Interviewer: An arginine sits on one of the target's helices, ringed by polar and aromatic side chains from a nanobody. The target is a bacterial DUF4404 domain-containing protein.

The target sequence: MIQNTIEKIEERLKKAESLTEENKAELINLLSTLKAEIIELSNTHSEHAESITGFTELSAREATRKEKNPELMKLSLEGLAASVEGFETSHPTLVGVVNRICTALSNLGI

The starting nanobody: QVQLQESGGGLVQAGGSLRLSCAASGSISKNSIMGWYRQAPGKQREFVAISMLRVELYAGSVKGRFTISRDNAKNTVYLQMNSLEPEDTAVYYCNVFQNGDDYWGQGTQVTVSA

The predicted pose of the binder on its target:
Amino acid sequence: MIQNTIEKIEERLKKAESLTEENKAELINLLSTLKAEIIELSNTHSEHAESITGFTELSAREATRKEKNPELMKLSLEGLAASVEGFETSHPTLVGVVNRICTALSNLGI
Amino acid sequence: QVQLQESGGGLVQAGGSLRLSCAASGSISKNSIMGWYRQAPGKQREFVAISMLRVELYAGSVKGRFTISRDNAKNTVYLQMNSLEPEDTAVYYCNVFQNGDDYWGQGTQVTVSA
């Protein structure tokens, strides 16, 4: 369930003590845009929509956990970026928001 | 609530194989992230392998030797460990992540003798 998964990610980010309120607000705005893009994408590219959702969830989990695993964090962000390859022309908003999420989450994982 | 029980650990000589199982009780989503982590004495718990809906990810140190698999009908995740090395000695933990929550097993000891 894409919508439910994104909502759970938003809840996790709101509770993360390692985030500034500015970072929380930025990520929540990006996730709202992502949710709309993924729901639309799922009508024609359901497997890609599932992949983007799964890697977003994994990346957010790894960025917000106390015991960091840098290798899994790297793999999850690489997977998220790769999940939108090929959509640069047809879905520029989706690709853009995913790239911004990857950057924001990468900064948290440090 | 999800409860996890690992099994299949033990003592094995280098070059040997073991298969770990993790049975989950309770409701498990097909979209859950299931996996294996390990912790050697004096070290932090580290990622070993995870299974997402259509993807398996492995730590570089185990890629090509370990295989994660999942039986959704039995709510069970497996870790086939081949070509074991003494450096693989650790407590292996099963993990399920779903709906924003992490669930962990109690761990099973794997010891690889030279």
């Amino acid at each position: 369930m894409i919508q439910n998964t994104i909502e759970k990610i938003e809840e996790r980010l709101k509770k993360a003590e390692s985030l500034t309120e500015e970072n929380k607000a930025e990520l929540i705005n990006l996730l709202s845009t992502l949710k709309a893009e993924i729901i639309e994408l799922s009508n024609t590219h359901s497997e890609h929509a599932e992949s983007i959702t799964g890697f977003t969830e994994l990346s957010a989990r790894e960025a917000t956990r106390k015991e960091k695993n840098p290798e899994l964090m790297k793999l999850s962000l690489e997977g998220l970026a790769a999940s939108v390859e090929g959509f640069e022309t047809s879905h520029p908003t989706l690709v853009g928001v995913v790239n911004r999420i990857c950057t924001a989450l990468s900064n948290l994982g440090i | 609530q999800v409860q996890l029980q690992e099994s299949g650990g033990g003592l094995v000589q280098a070059g040997g194989s073991l298969r770990l199982s993790c049975a989950a009780s309770g409701s498990i989503s097909k979209n859950s992230i299931m996996g294996w982590y390990r912790q050697a004495p004096g070290k932090q718990r580290e990622f070993v392998a995870i299974s997402m809906l259509r993807v398996e990810l492995y730590a570089g140190s185990v890629k090509g030797r370990f295989t994660i698999s999942r039986d959704n009908a039995k709510n069970t995740v497996y870790l086939q460990m081949n070509s074991l090395e003494p450096e693989d000695t650790a407590v292996y933990y099963c993990n399920v992540f779903q709906n924003g929550d992490d669930y962990w097993g109690q761990g099973t000891q794997v010891t690889v003798s030279a």

How do they meet?

Designer: Every structure and binding effect here is computed, not measured. Numbering runs sequentially along each chain, with no antibody scheme. That arginine is the target's Arg61. The binder's Tyr37 and Asn95 hydrogen-bond to it, Asp102 forms a salt bridge with it, and Phe97 lies against it. Nearby, binder residues from CDR1, CDR2 and the framework cover the target's Phe55, Leu58, Leu72 and Leu75. Each design is compared with the incumbent, the best so far.

Interviewer: Evaluate F97L: better binder, worse binder, or equivalent?

Designer: Equivalent, by prediction. In CDR3, Phe97 rests against the target's Arg12, Glu57 and Arg61. Leucine keeps the last two and trades Arg12 for Leu58, while the binder's Asn99 and Gly100 gain backbone hydrogen bonds to Glu57. Gains and losses apparently balance, and the starting design remains the incumbent.

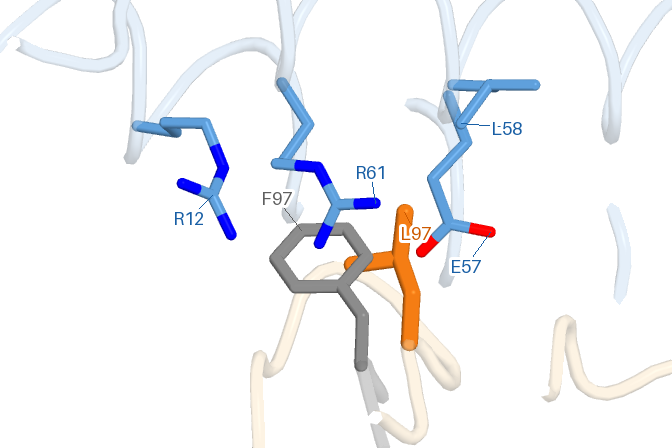
F97L, with the old side chain gray, the new one orange, and the target's Arg12, Glu57, Leu58 and Arg61 blue. In every panel, a dashed line is a polar contact in that particular model; the text goes by what most predictions agree on, which may be fewer bonds.

Interviewer: Is the N95Y variant predicted to strengthen or weaken binding?

Designer: Predicted to weaken it greatly. Asn95, in CDR3, hydrogen-bonds to the target's Arg61, whereas tyrosine only grazes Leu58. The pose shifts, and the binder loses Tyr37's bond to Arg61 and Phe47's contact with the target's Asn69. The ring is probably too bulky here.

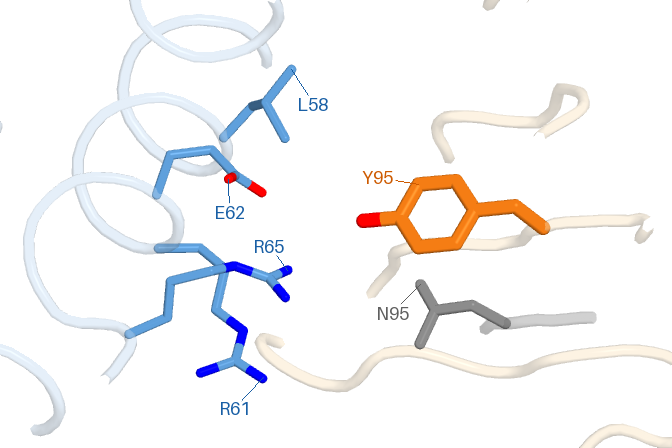
N95Y beside the target's Leu58, Arg61, Glu62 and Arg65.

Interviewer: Is N99I a neutral change as far as binding goes?

Designer: No, it's predicted to be detrimental. Asn99, in CDR3, only brushes the target's Asn4, Lys8 and Glu57. Isoleucine settles against Asn4 and Lys8 and makes a backbone hydrogen bond to Glu57. Those gains don't explain the decline, though a branched hydrocarbon may suit such polar surroundings poorly.

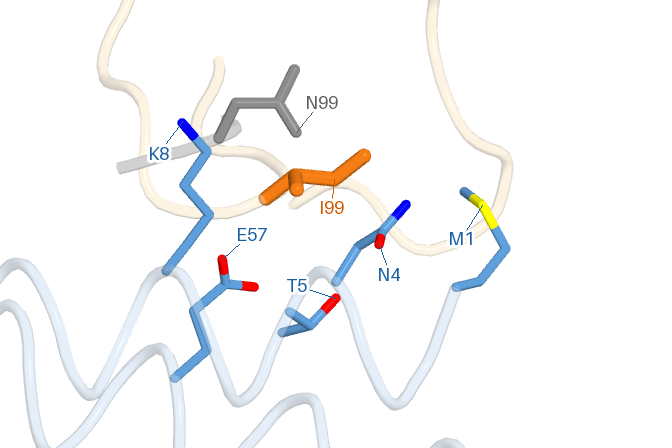
N99I among the target's Met1, Asn4, Thr5, Lys8 and Glu57.

Interviewer: Suppose I introduce N95F. What happens to binding?

Designer: Predicted binding falls sharply. Phenylalanine gives up the hydrogen bond to the target's Arg61 and meets Leu72 in a shifted pose. The binder gains contacts with the target's Phe55 and Ser51, but its Tyr37 lets go of Arg61 and its Gly60 of Glu71. Both rings displace the binder, which suggests bulk is the trouble.

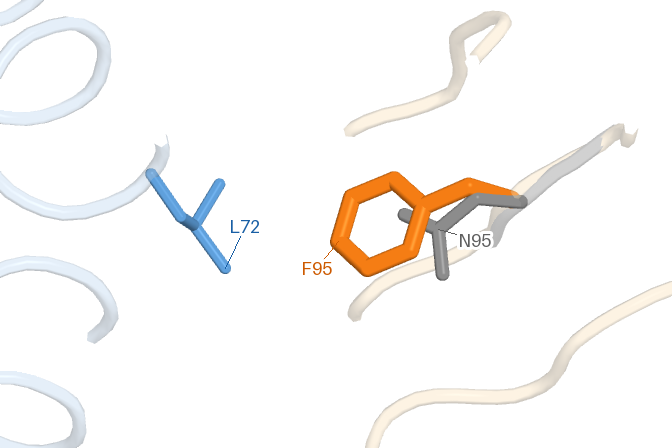
N95F near the target's Leu72, with the old binder laid onto the new pose.

Interviewer: How does G100M compare: better, worse, or equivalent?

Designer: A better binder, in the model. Gly100, in CDR3, offers just a backbone hydrogen bond to the target's Arg12. Methionine reaches across Lys8, Ile9, Arg12, Glu57, Ala60 and Arg61, and its backbone bonds to Glu57. Its flexible, nonpolar chain probably fills space between helices, where even charged residues offer hydrocarbon stems. Elsewhere, the binder's Lys30 gains a salt bridge to the target's Glu50, and Asn99 a backbone bond to Glu57. This design becomes the incumbent.

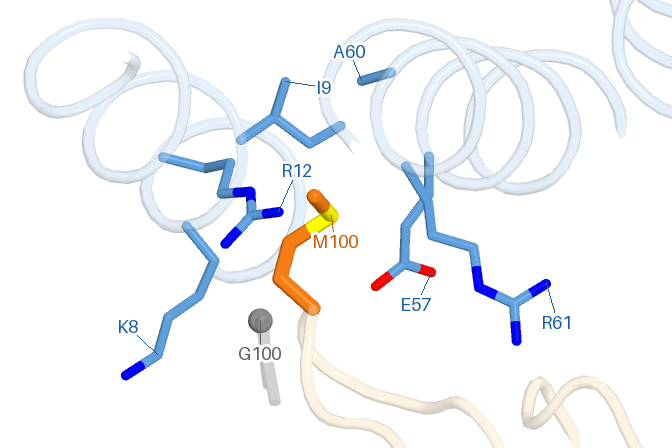
G100M with the target's Lys8, Ile9, Arg12, Glu57, Ala60 and Arg61.

Interviewer: Should N95Q strengthen or weaken binding?

Designer: It's predicted to weaken it. Glutamine hydrogen-bonds to the target's Arg61 just as asparagine does, although the binder's Lys30 loses its salt bridge. The contacts give no clear explanation. Perhaps even one extra methylene crowds this position.

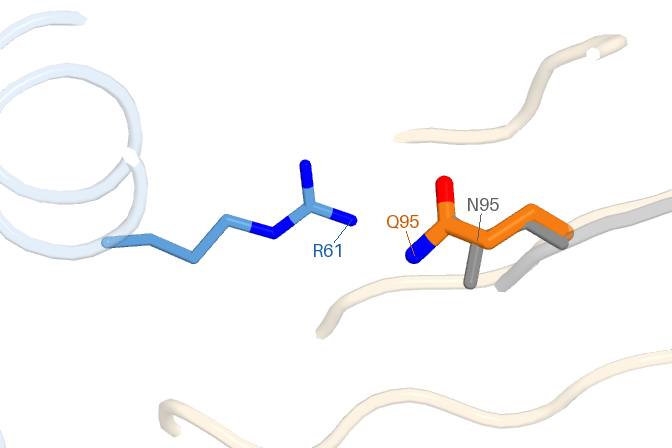
N95Q next to the target's Arg61.

Interviewer: Is D102Q neutral?

Designer: No, it's predicted to be severely detrimental. Asp102, in CDR3, pairs its negative charge with the target's Arg61, while uncharged glutamine scarcely reaches it. The binder also loses Asn95's bond to Arg61, Met100's contact with the target's Ala60, and the Lys30 salt bridge. I infer that the charge pair helps organize the surrounding loop.

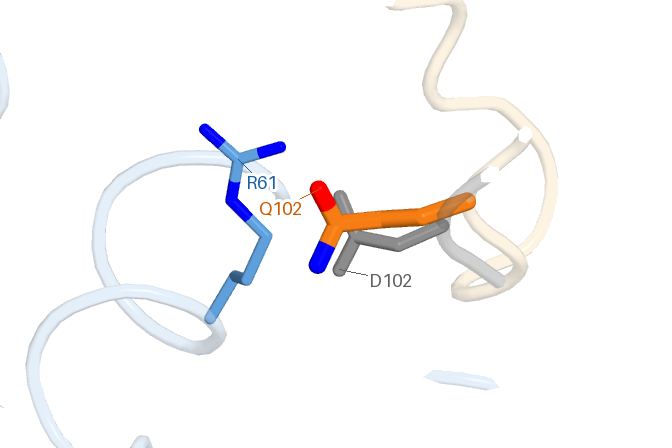
D102Q next to the target's Arg61.

Interviewer: What happens to binding with I50V?

Designer: Predicted binding stays put. Ile50, in CDR2, leans on the target's Leu58. Valine, one carbon shorter, loses that contact and only skims Leu72. A slightly smaller hydrophobic side chain seems tolerable, but the incumbent keeps isoleucine.

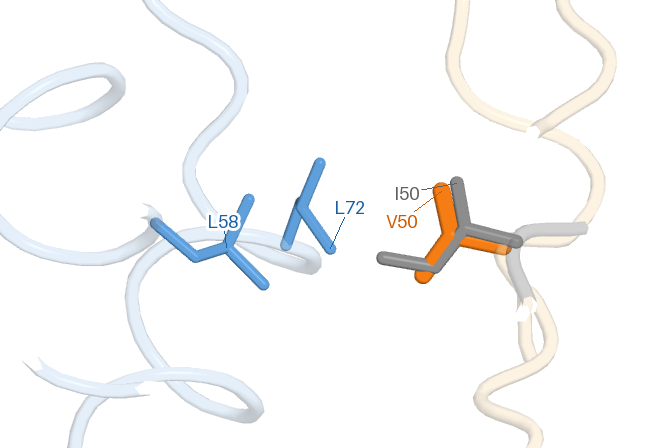
I50V with the target's Leu58 and Leu72.

Interviewer: Evaluate K30S: better, worse, or equivalent?

Designer: Equivalent, as computed. Lys30, in CDR1, has that salt bridge with the target's Glu50, and serine makes no lasting contact. The bridge seems to be worth little, perhaps because water competes for both charges. The incumbent stands.

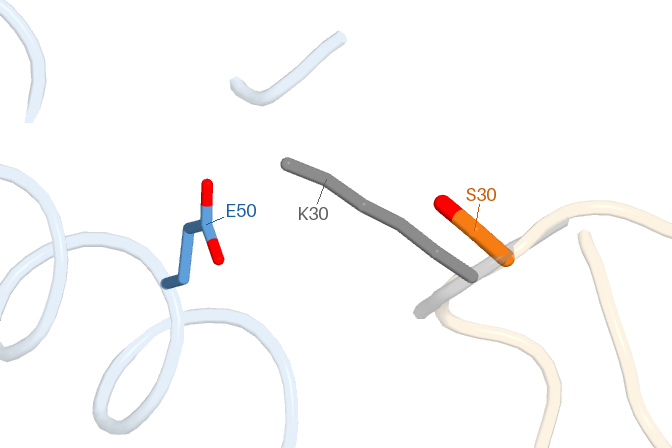
K30S near the target's Glu50.

Interviewer: Is F97Y predicted to strengthen or weaken binding?

Designer: Predicted to weaken it, and by a lot. Tyrosine lies against the target's Glu57 and Arg61 as phenylalanine does, but its neighbors suffer. The binder's Asn99 loses its backbone bond to Glu57, and Met100 comes away from Ala60 and Arg61. The added hydroxyl may leave the loop too little room to seat itself.

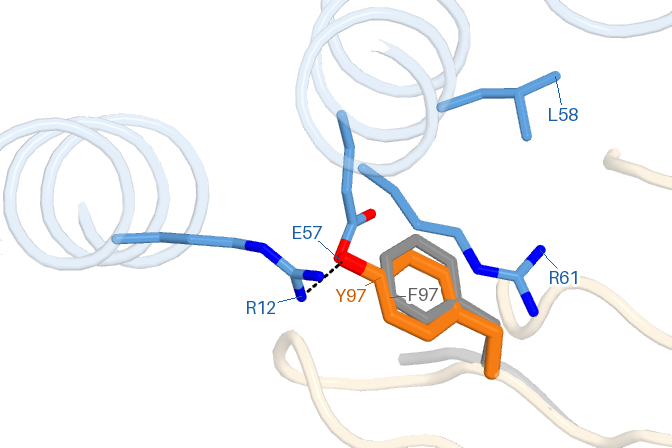
F97Y among the target's Arg12, Glu57, Leu58 and Arg61.

Interviewer: Is L53E a neutral substitution?

Designer: Yes, neutral in the prediction. Leu53, in CDR2, rests on the target's Glu50, and glutamate puts a like charge close to it. That would ordinarily repel, so this spot may be open enough for water to screen the charges. Leucine stays.

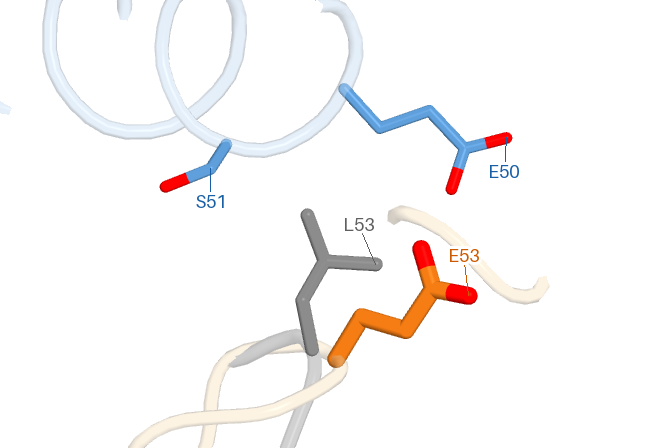
L53E beside the target's Glu50 and Ser51.

Interviewer: If I introduce N99H, what does binding do?

Designer: It's expected to hold level. Histidine preserves asparagine's backbone hydrogen bond to the target's Glu57 and adds contact with Lys8. A polar side chain may suit this spot better than isoleucine, although that substitution was made before Met100 was present. Asparagine stays.

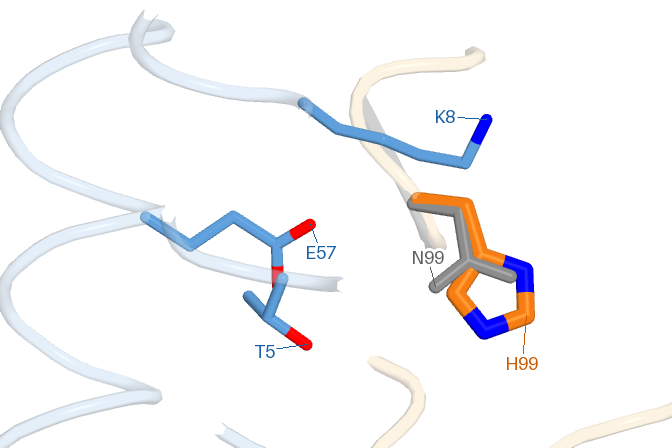
N99H with the target's Thr5, Lys8 and Glu57.

Interviewer: Does A59R give a better binder, a worse one, or an equivalent?

Designer: An equivalent one, by prediction. Ala59, in CDR2, hardly meets the target's Glu71, while arginine forms a salt bridge with it. The cost of immobilizing and partly dehydrating a long charged side chain may cancel the gain. It isn't carried forward.

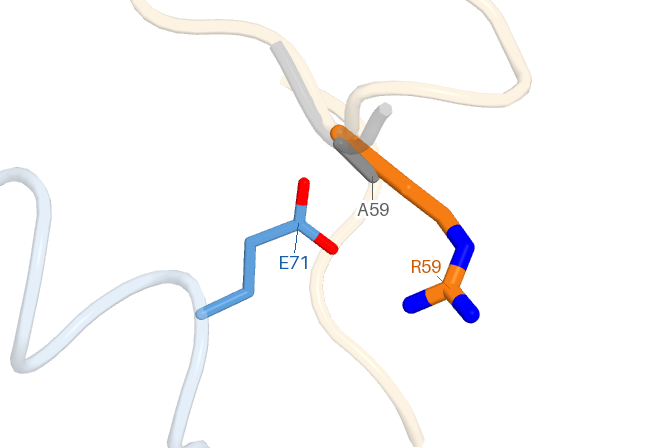
A59R next to the target's Glu71.

Interviewer: Would I50P strengthen or weaken binding?

Designer: The model says weaken. Isoleucine's contact with the target's Leu58 goes, and proline finds no steady replacement. The binder's Tyr37 also loses its bond to Arg61, although Asn31 gains one to the target's Thr5. Since valine gives up Leu58 harmlessly, the likelier cause is proline distorting the strand, with its rigid ring and missing backbone hydrogen.

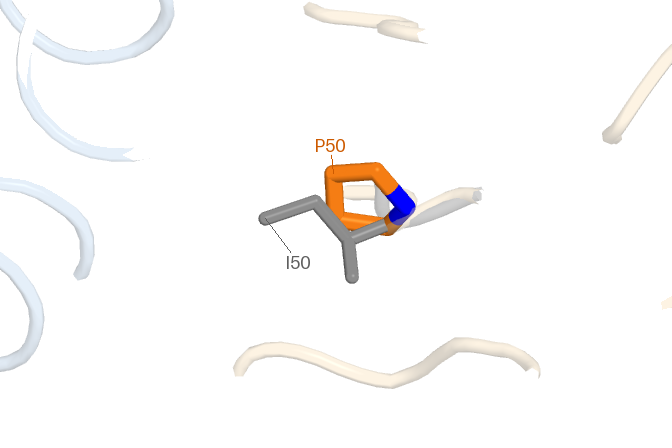
I50P, with the old binder laid onto the new pose and no target residue close enough to draw.

Interviewer: Is I33Y neutral for binding?

Designer: Yes, it's predicted to be neutral. Ile33, in CDR1, touches the target's Leu58. Tyrosine keeps that contact, lies over Gly54 and hydrogen-bonds to its backbone. However, the binder's Met52 leaves the target's Phe55, and Leu53 leaves Glu50. It looks like an even trade, and isoleucine stays.

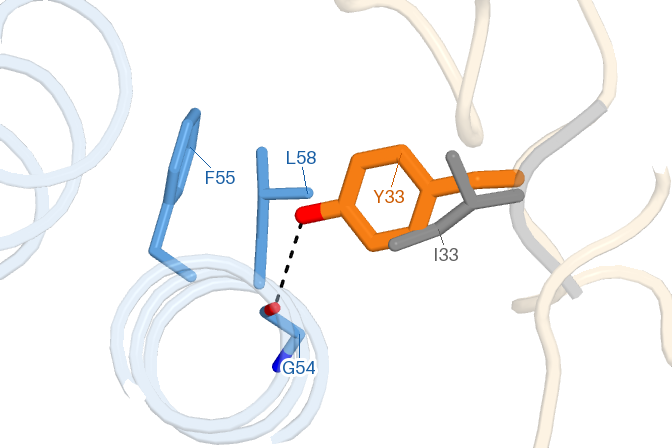
I33Y with the target's Gly54, Phe55 and Leu58.

Interviewer: And what happens to binding with L53S?

Designer: Computed binding stays about the same. Serine drops leucine's contact with the target's Glu50 and makes no stable one of its own, and the Lys30 salt bridge goes too. With both serine and glutamate tolerated, binder position 53 appears to contribute little. The incumbent is unchanged.

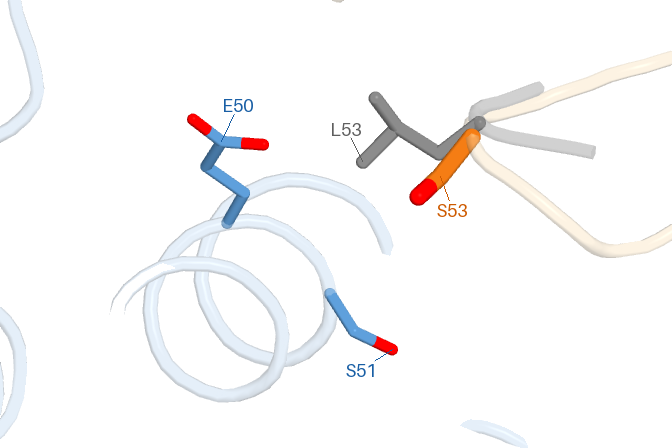
L53S near the target's Glu50 and Ser51.

Interviewer: Evaluate F97L, now alongside Met100: better, worse, or equivalent?

Designer: Predicted to be a better binder. Leucine keeps phenylalanine's contacts with the target's Glu57 and Arg61 and adds Leu58. The binder's Asn99 gains a hydrogen bond to the target's Thr5, Ile50 reaches Leu72, and Asn31 meets Glu50 as the Lys30 bridge lapses. The same substitution is neutral beside Gly100, so its value depends on context. Plausibly, a smaller side chain lets the loop settle once methionine shares the space. This is the new incumbent.

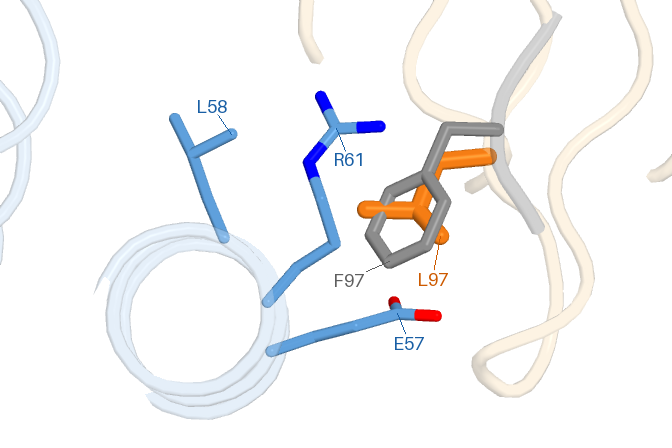
F97L with the target's Glu57, Leu58 and Arg61.

Interviewer: Is K30H predicted to strengthen or weaken binding?

Designer: Neither; predicted binding stays about the same. In this incumbent, Lys30 only grazes the target's Glu50, and histidine hydrogen-bonds to it. As with serine, changing this contact seems to matter little, so lysine stays.

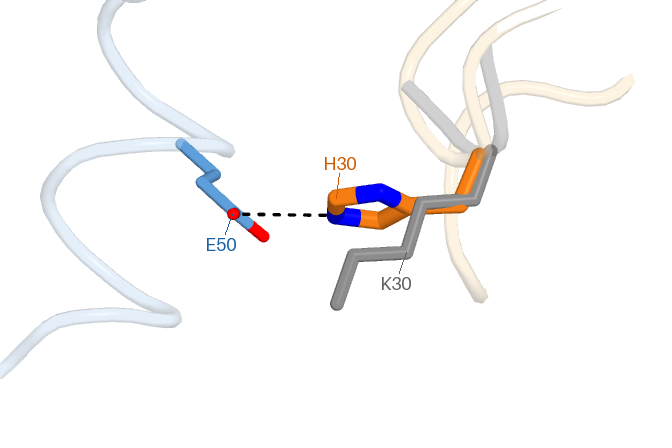
K30H next to the target's Glu50.

Interviewer: Which design comes out best overall?

Designer: The one carrying G100M and F97L. Its modelled interface is confident, and it is predicted to bind far better than the start.

Its sequence: QVQLQESGGGLVQAGGSLRLSCAASGSISKNSIMGWYRQAPGKQREFVAISMLRVELYAGSVKGRFTISRDNAKNTVYLQMNSLEPEDTAVYYCNVLQNMDDYWGQGTQVTVSA

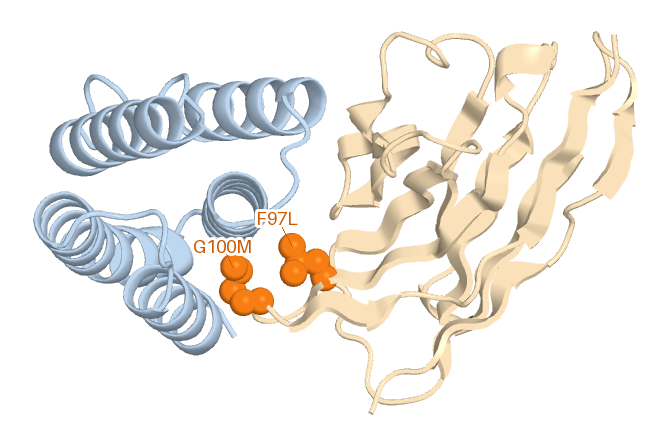
The whole final complex, with the target pale blue, the binder pale orange, and the side chains that differ from the start as orange spheres.

Interviewer: So what does this target want from a binder?

Designer: The predictions favor a close fit around the target's Arg61 and Glu57. On the binder, that means a negative charge at 102, Tyr37's hydrogen bond, and a small polar residue at 95. Asparagine beats every replacement tried there, even though its bond to Arg61 isn't evident in the final model. They also favor a long, flexible, nonpolar side chain at 100, a compact hydrophobic one beside it at 97, and probably a polar one at 99.

The binder's Ile33, Phe47, Ile50, Met52 and Leu57 supply hydrophobic cover for the target's Phe55, Leu58, Leu72 and Leu75, though only positions 33 and 50 are varied here. Changes at binder positions 30, 53 and 59, facing the target's Glu50 and Glu71, make little predicted difference, even when they add a salt bridge.

The predictions argue against larger side chains at 95, tyrosine at 97, isoleucine at 99, proline at 50 and removing the charge at 102. They also favor revisiting a neutral substitution once its neighbor has changed.